# Designing a minibinder for a Nitrosomonas PAS domain protein

The target is a PAS domain-containing protein from Nitrosomonas sp., possibly just one domain of it.

Target sequence: MNSAPMEASNTAPIEFKPIANEAFAVMIVSEQGLIYDCSEKGASLLGWMQHDLIGRSVAEVIPKLASITLLKQGRANAYLRFLSRIGHHFELIGKNDMRTTGEIFFSDVQQEGVHYLLLTIQLN

Its site includes helical Ser67, Ala78, Tyr79, Arg81, Phe82, Leu83, Arg85 and Ile86, plus loop residues Ile68, Lys72, Arg75 and His88. The starting binder has 66 residues and is the first running best.

Starting sequence: MSSSSSERAAFIAYLADAIAAEIAEHPEEEDEFFVDDDARRFFARFLSEEEFEELRRLVRRRLRRR

Predicted starting complex, target first:
């Protein structure tokens, strides 16, 4: 079954309440690790244009995710959720290989039976 | 100063609490920590093998109290 492209362009901000509306990015990532959507403000904070991120591998922005199974049985990988809980700082790669760090909060969302990884990235 | 053994034990208990909290509703997810290579390599950077097995044991104990 093919999922229709997500037409919802209102993925940011999500109902998740980040700390103080500080610098953060919101991304929706497919099970295969492709960036399906990203907030325009979030892409800019990472030095990317939003349209340049869509369709790219999330591992180009967050290298640690390159080898990790992102979703298991429709749920965000428990190891990733644990890293969020303990405040792990991920390396983040901006456009032109600018490097910074941030905390990432992992959850999952579903649309028409298809599960996606939802990332909220809090920049330091 | 407290024993470093006491500080290590508290740290392992903290990790066990964090893992158990994330997987309480789906206990089978413990394999994503104790079988999966990425998680094992992560813990190996700061836990001994004995401490890792203790962590596994503590997580299982916490999940059994449900």
């Amino acid at each position: 079954m093919n999922s229709a492209p997500m037409e919802a362009s209102n993925t940011a901000p999500i109902e998740f309440k980040p700390i103080a509306n500080e610098a953060f990015a919101v991304m929706i990532v497919s099970e295969q690790g492709l960036i399906y959507d990203c907030s325009e403000k979030g892409a800019s904070l990472l030095g990317w244009m939003q349209h340049d991120l869509i369709g790219r591998s999330v591992a180009e922005v967050i290298p640690k995710l390159a080898s990790i199974t992102l979703l298991k049985q429709g749920r965000a990988n428990a190891y990733l959720r644990f890293l969020s809980r303990i405040g792990h700082h991920f390396e983040l790669i901006g456009k032109n290989d600018m490097r910074t760090t941030g905390e990432i909060f992992f959850s999952d969302v579903q649309q028409e039976g298809v599960h996606y990884l939802l990332l909220t990235i809090q920049l330091n | 100063m407290s024993s470093s053994s006491s500080e290590r034990a508290a740290f392992i208990a903290y990790l066990a609490d964090a893992i158990a909290a994330e997987i309480a509703e789906h206990p089978e997810e413990e394999d994503e920590f104790f079988v999966d290579d990425d998680a094992r390599r992560f813990f190996a950077r700061f836990l001994s093998e004995e401490e890792f097995e203790e962590l596994r044991r503590l997580v299982r104990r916490r999940l059994r109290r449900r």

All structures and binding outcomes here are computed predictions, not measurements. Swaps are always in the binder, and target residues are marked as such.

## Variant 1

Problem: What follows from changing alanine 21 to glutamine, glutamate 22 to aspartate and glutamate 32 to threonine? In helix 1, Ala21 grazes target Arg85 and Glu22 salt-bridges target Arg81 and Arg85. Glu32, in helix 2, touches target Lys72 and Ala78.

Solution: This variant is expected to be a much weaker binder, with no reliable pose. Shorter side chains at 22 and 32 may fall short of their partners.

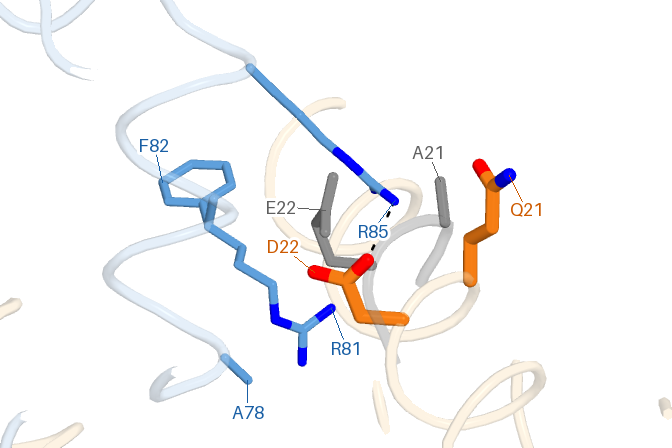
Glutamate 22 to aspartate and alanine 21 to glutamine near target Arg81 and Arg85, with old side chains gray, new ones orange and target residues blue. These views use one predicted model apiece and draw its polar contacts as dashes; the description keeps to bonds found in a majority of the models.

## Variant 2

Problem: Leu15 (helix 1) rests against target Phe82, and Glu28 (helix 2) brushes target Gln73. How do leucine 15 to phenylalanine and glutamate 28 to leucine fare?

Solution: A weaker binder is expected. Phe15 still meets target Phe82, while Leu28 has no lasting partner. Binder Asp38 and Phe42 gain packing, but hydrogen bonds to target Ser67 and Ala78 disappear. Removing an acid near a basic site may also hurt.

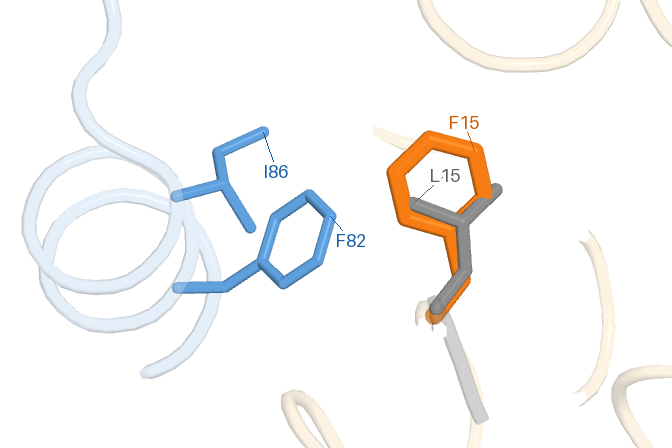
Leucine 15 to phenylalanine beside target Phe82 and Ile86.

## Variant 3

Problem: Phe33 (helix 2) lies against target Ala78, Tyr79 and Phe82, and Ala39 (helix 3) against target Tyr79. What do phenylalanine 33 to tryptophan and alanine 39 to aspartate do?

Solution: Expect a far weaker binder, with uncertain placement. Tryptophan may crowd the patch, and aspartate may bury a charge.

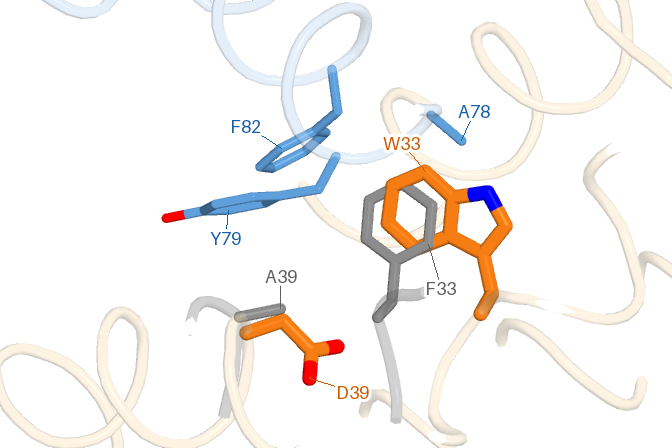
Phenylalanine 33 to tryptophan and alanine 39 to aspartate, overlaid on the earlier pose by target Ala78, Tyr79 and Phe82.

## Variant 4

Problem: In helix 1, Ala21 skims target Arg85, and Ile23 skims target Ala78 and Arg81. What about alanine 21 to glycine and isoleucine 23 to valine?

Solution: The expected result is a much weaker binder without a dependable pose. Such light contacts hardly explain it, though glycine may loosen the helix.

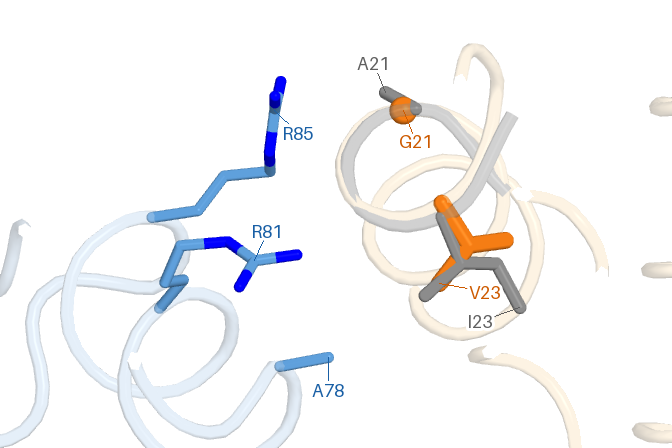
Isoleucine 23 to valine and alanine 21 to glycine near target Ala78, Arg81 and Arg85.

## Variant 5

Problem: In helix 1, Tyr14 touches target Ile86 and Leu15 touches target Phe82; Arg45 (helix 3) has no regular partner. How do tyrosine 14 to phenylalanine, leucine 15 to phenylalanine and arginine 45 to glutamine compare?

Solution: This is expected to be a stronger binder and becomes the running best. Both rings keep the old partners, and Gln45 stays clear. Contacts elsewhere shift as in variant 2, so they cannot explain the opposite outcome. Shedding a hydroxyl beside target Ile86, or a positive charge, may help.

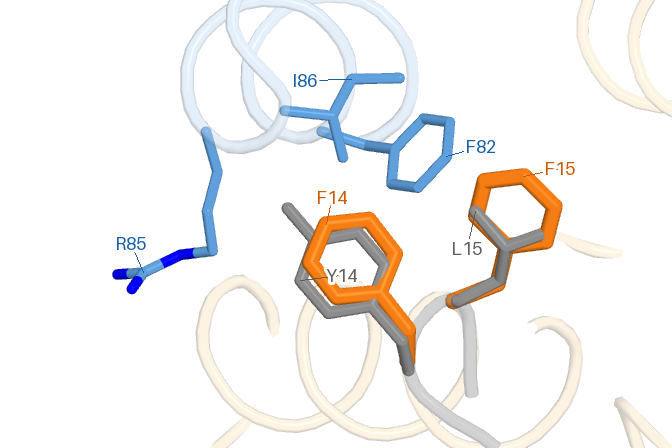
Tyrosine 14 and leucine 15, each to phenylalanine, by target Phe82 and Ile86.

## Variant 6

Problem: Ala18 (helix 1) nestles against target Phe82 and Arg85, and Glu22 pairs with target Arg81 and Arg85. What comes of alanine 18 to serine and glutamate 22 to aspartate?

Solution: The variant is expected to be a much weaker binder and finds no convincing pose. Serine may be too polar here, or aspartate too short to span both arginines.

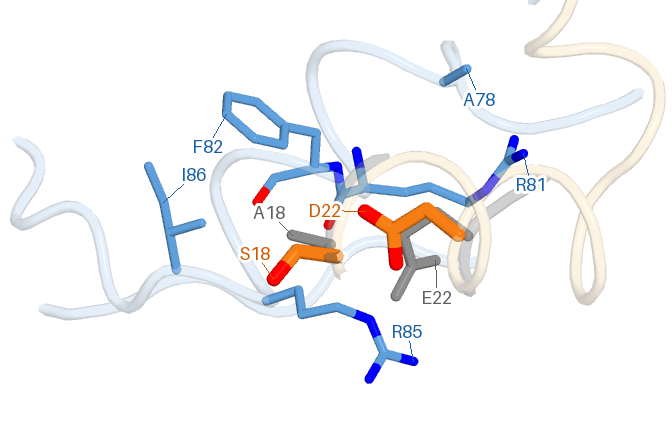
Glutamate 22 to aspartate and alanine 18 to serine, overlaid on the earlier pose by target Arg81, Phe82 and Arg85.

## Variant 7

Problem: Loop residue His26 hydrogen-bonds to target Arg75, and Phe43 (helix 3) contacts target Phe82. What happens with histidine 26 to tryptophan and phenylalanine 43 to valine?

Solution: A far weaker binder is expected, with no trustworthy pose. Tryptophan lacks histidine's accepting nitrogen, and valine may leave a gap.

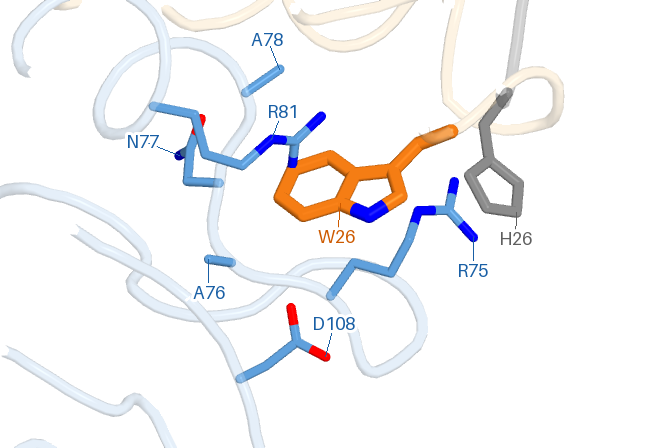
Histidine 26 to tryptophan, overlaid on the earlier pose near target Arg75.

## Variant 8

Problem: In helix 3, Ala39 touches target Tyr79, Phe43 touches target Phe82, and Arg40 has no consistent contact. How do alanine 39 to valine, arginine 40 to lysine and phenylalanine 43 to leucine fare?

Solution: It is expected to be a comparable binder, so the running best stays. Val39 and Leu43 keep the same partners, probably because both remain nonpolar, and Lys40 has none. Binder Glu32 gains a salt bridge to target Lys72, while Asp38 leaves target Ile68.

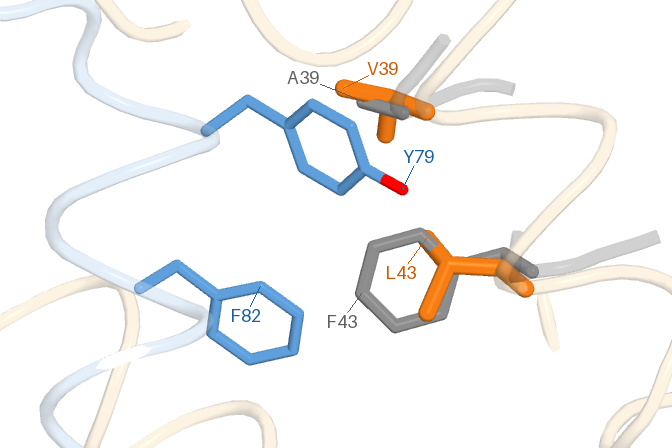
Alanine 39 to valine and phenylalanine 43 to leucine against target Tyr79 and Phe82.

## Variant 9

Problem: Asp38 (helix 3) leans on target Ile68 and Tyr79, while terminal Arg66 has no steady partner. What do aspartate 38 to asparagine and arginine 66 to glutamine bring?

Solution: Expect a stronger binder, which takes over as the running best. Asn38 keeps that packing and hydrogen-bonds to target Ser67, including its backbone; Gln66 stays clear. An amide can donate as well as accept hydrogen bonds, a plausible advantage, although neither swap is tested alone.

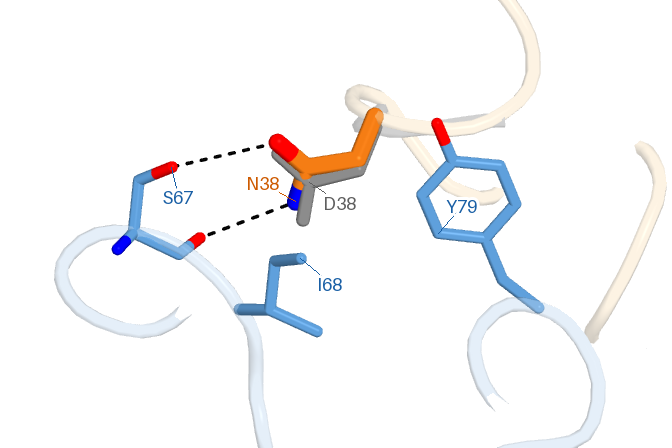
Aspartate 38 to asparagine beside target Ser67, Ile68 and Tyr79.

## Variant 10

Problem: Ala21 now rests on target Arg85, and Phe42 (helix 3) covers target Tyr79, Phe82, Leu83 and Ile86. What about alanine 21 to glutamate and phenylalanine 42 to arginine?

Solution: This pair is expected to give a much weaker binder, and no pose is reliable. Arginine's charge probably suits that nonpolar patch poorly.

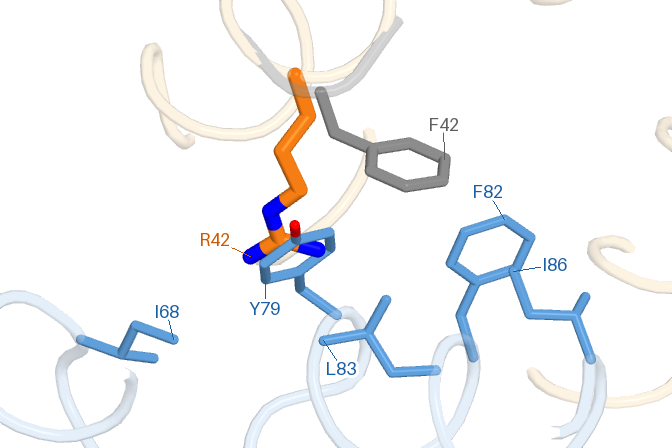
Phenylalanine 42 to arginine, overlaid on the earlier pose by target Tyr79, Phe82, Leu83 and Ile86.

## Variant 11

Problem: Glu28 now salt-bridges target Arg75, and loop residue Asp36 salt-bridges target Lys72. What follows from glutamate 28 to glycine and aspartate 36 to asparagine?

Solution: A much weaker binder is expected, its position unresolved. Neither neutral replacement can form a salt bridge, which is the likely cost.

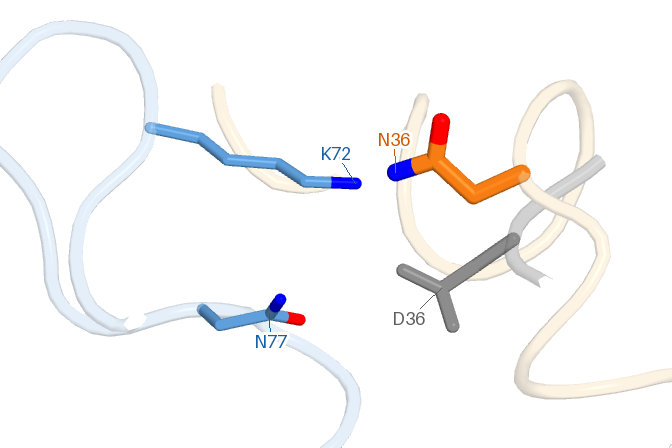
Aspartate 36 to asparagine, overlaid on the earlier pose near target Lys72.

## Variant 12

Problem: Ala18 touches target Phe82 and Arg85, Glu22 pairs with target Arg81 and Arg85, and Asp36 with target Lys72. How do alanine 18 to lysine, glutamate 22 to aspartate and aspartate 36 to asparagine fare?

Solution: The variant is expected to be a far weaker binder, and it docks differently. Lys18 reaches target Ser107 and Asp108, Asp22 pairs with target Arg75 and Arg81, and Asn36 grazes target Arg85. Lysine may not fit alanine's niche, and the new salt bridges apparently do not compensate.

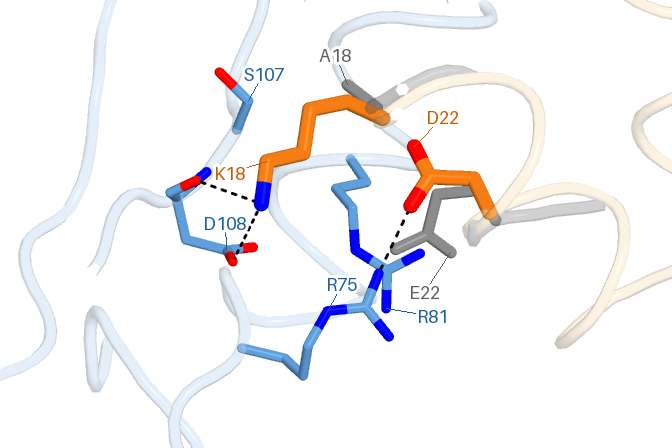
Glutamate 22 to aspartate and alanine 18 to lysine by target Arg75, Arg81 and Asp108, with the old binder overlaid on the new pose.

## Variant 13

Problem: Phe42 spans target Tyr79, Phe82, Leu83 and Ile86, and Phe43 meets target Phe82. What do phenylalanine 42 to histidine and phenylalanine 43 to methionine do?

Solution: Expect a much weaker binder. His42 touches target Lys64 and Leu83 and hydrogen-bonds to target Tyr79, which Met43 also meets. Both leave target Phe82, and binder Ala21 and Glu22 lose packing on target Arg85. A polar bond seems a poor trade for broad nonpolar cover.

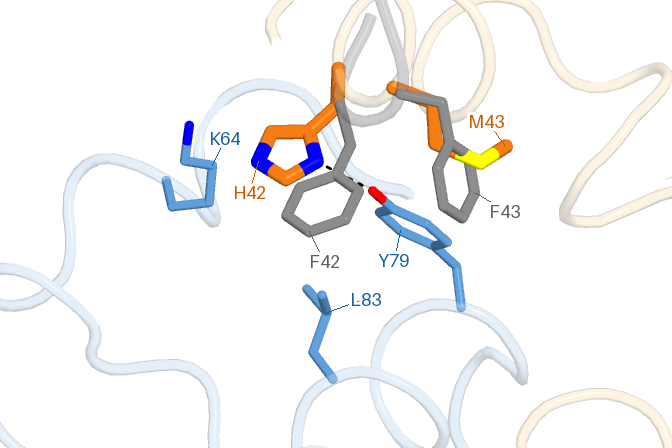
Phenylalanine 42 to histidine and phenylalanine 43 to methionine by target Lys64, Tyr79 and Leu83, with the old binder overlaid on the new pose.

## Variant 14

Problem: Phe15, Phe33 and Phe42 all touch target Phe82, and the latter two also reach target Tyr79. What comes of phenylalanine 15 to tyrosine, phenylalanine 33 to tyrosine and phenylalanine 42 to methionine?

Solution: The expectation is a far weaker binder with no credible pose. The hydroxyls may be buried without partners, and methionine lacks a flat ring.

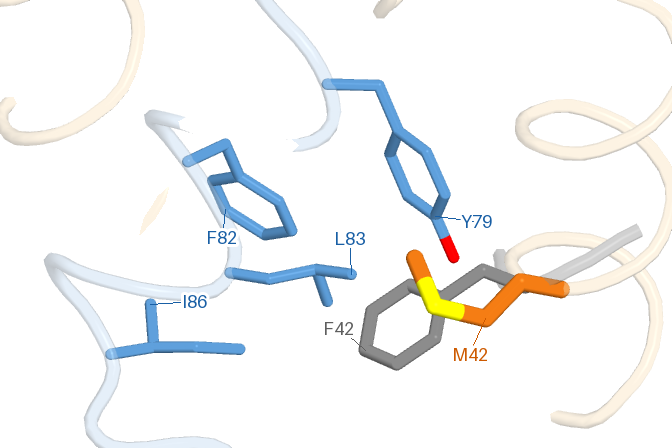
Phenylalanine 42 to methionine, overlaid on the earlier pose by target Tyr79, Phe82, Leu83 and Ile86.

## Variant 15

Problem: Phe11 (helix 1) makes no lasting target contact, and Ala39 touches target Tyr79. How do phenylalanine 11 to leucine and alanine 39 to valine compare?

Solution: This is expected to be a stronger binder and is the new running best. Leu11 stays clear, and Val39 keeps target Tyr79. Binder Glu32 trades a hydrogen bond to target Gln73 for packing on target Lys72, and Asn38 leaves target Ile68. Valine may fill the space better, but variant 8 carries it without gain, so the cause is unclear.

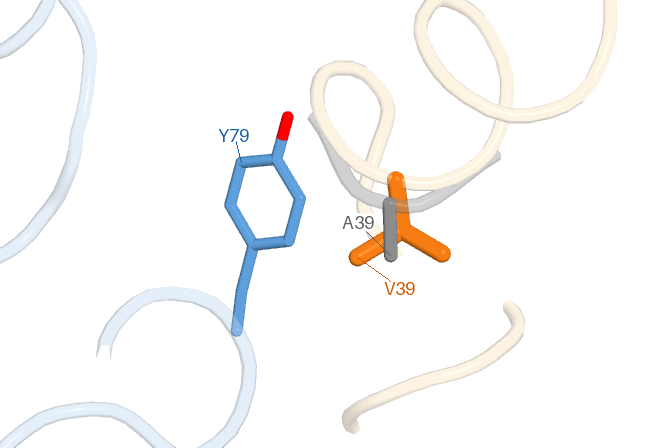
Alanine 39 to valine against target Tyr79.

## Variant 16

Problem: Ala18 sits against target Phe82 and Arg85, and Glu28 pairs with target Arg75. What about alanine 18 to glutamine and glutamate 28 to glycine?

Solution: A much weaker binder is expected. Gln18 keeps both partners and adds target Ile86, but Gly28 loses the salt bridge. That loss, glycine's flexibility or crowding at 18 could be responsible.

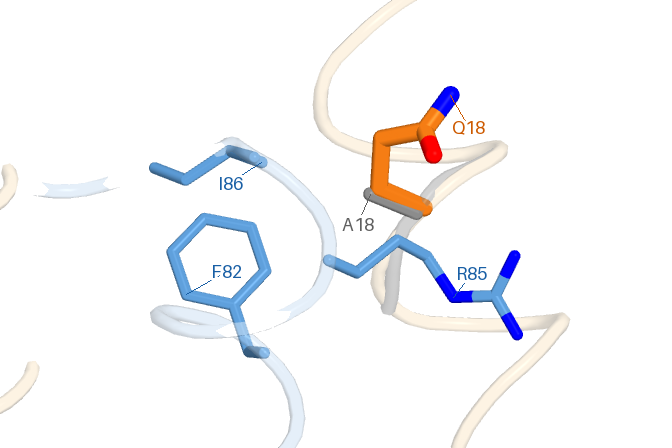
Alanine 18 to glutamine by target Phe82, Arg85 and Ile86.

## The overall best

Variant 15 is best, carrying Leu11, Phe14, Phe15, Asn38, Val39, Gln45 and Gln66. It is expected to be a much stronger binder than the start, and its interface is confidently predicted.

Final sequence: MSSSSSERAALIAFFADAIAAEIAEHPEEEDEFFVDDNVRRFFAQFLSEEEFEELRRLVRRRLRRQ

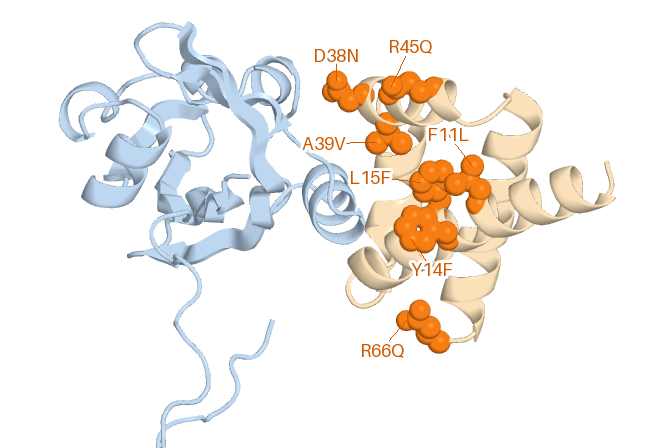
The final complex, target pale blue and binder pale orange, with side chains that differ from the start as orange spheres.

## What this target wants

The predictions favor a nonpolar center: binder Phe15, Ile19, Phe33, Phe42 and Phe43 around target Phe82, Phe14 on target Ile86, and Val39 on target Tyr79. Leucine appears tolerable at 43.

Around it, they favor acids facing the target's basic residues: Glu22 for Arg81 and Arg85, Glu28 for Arg75, Glu29 for Arg75 and Arg81, and Glu32 and Asp36 for Lys72. Binder His26 and Asn38 add hydrogen bonds to target Arg75 and Ser67, respectively.

They disfavor replacing Ala18, Ala21, Phe33 or Phe42, shortening Glu22, neutralizing Glu28 or Asp36, and putting charge in the center. Because every variant combines swaps, these preferences remain inferences.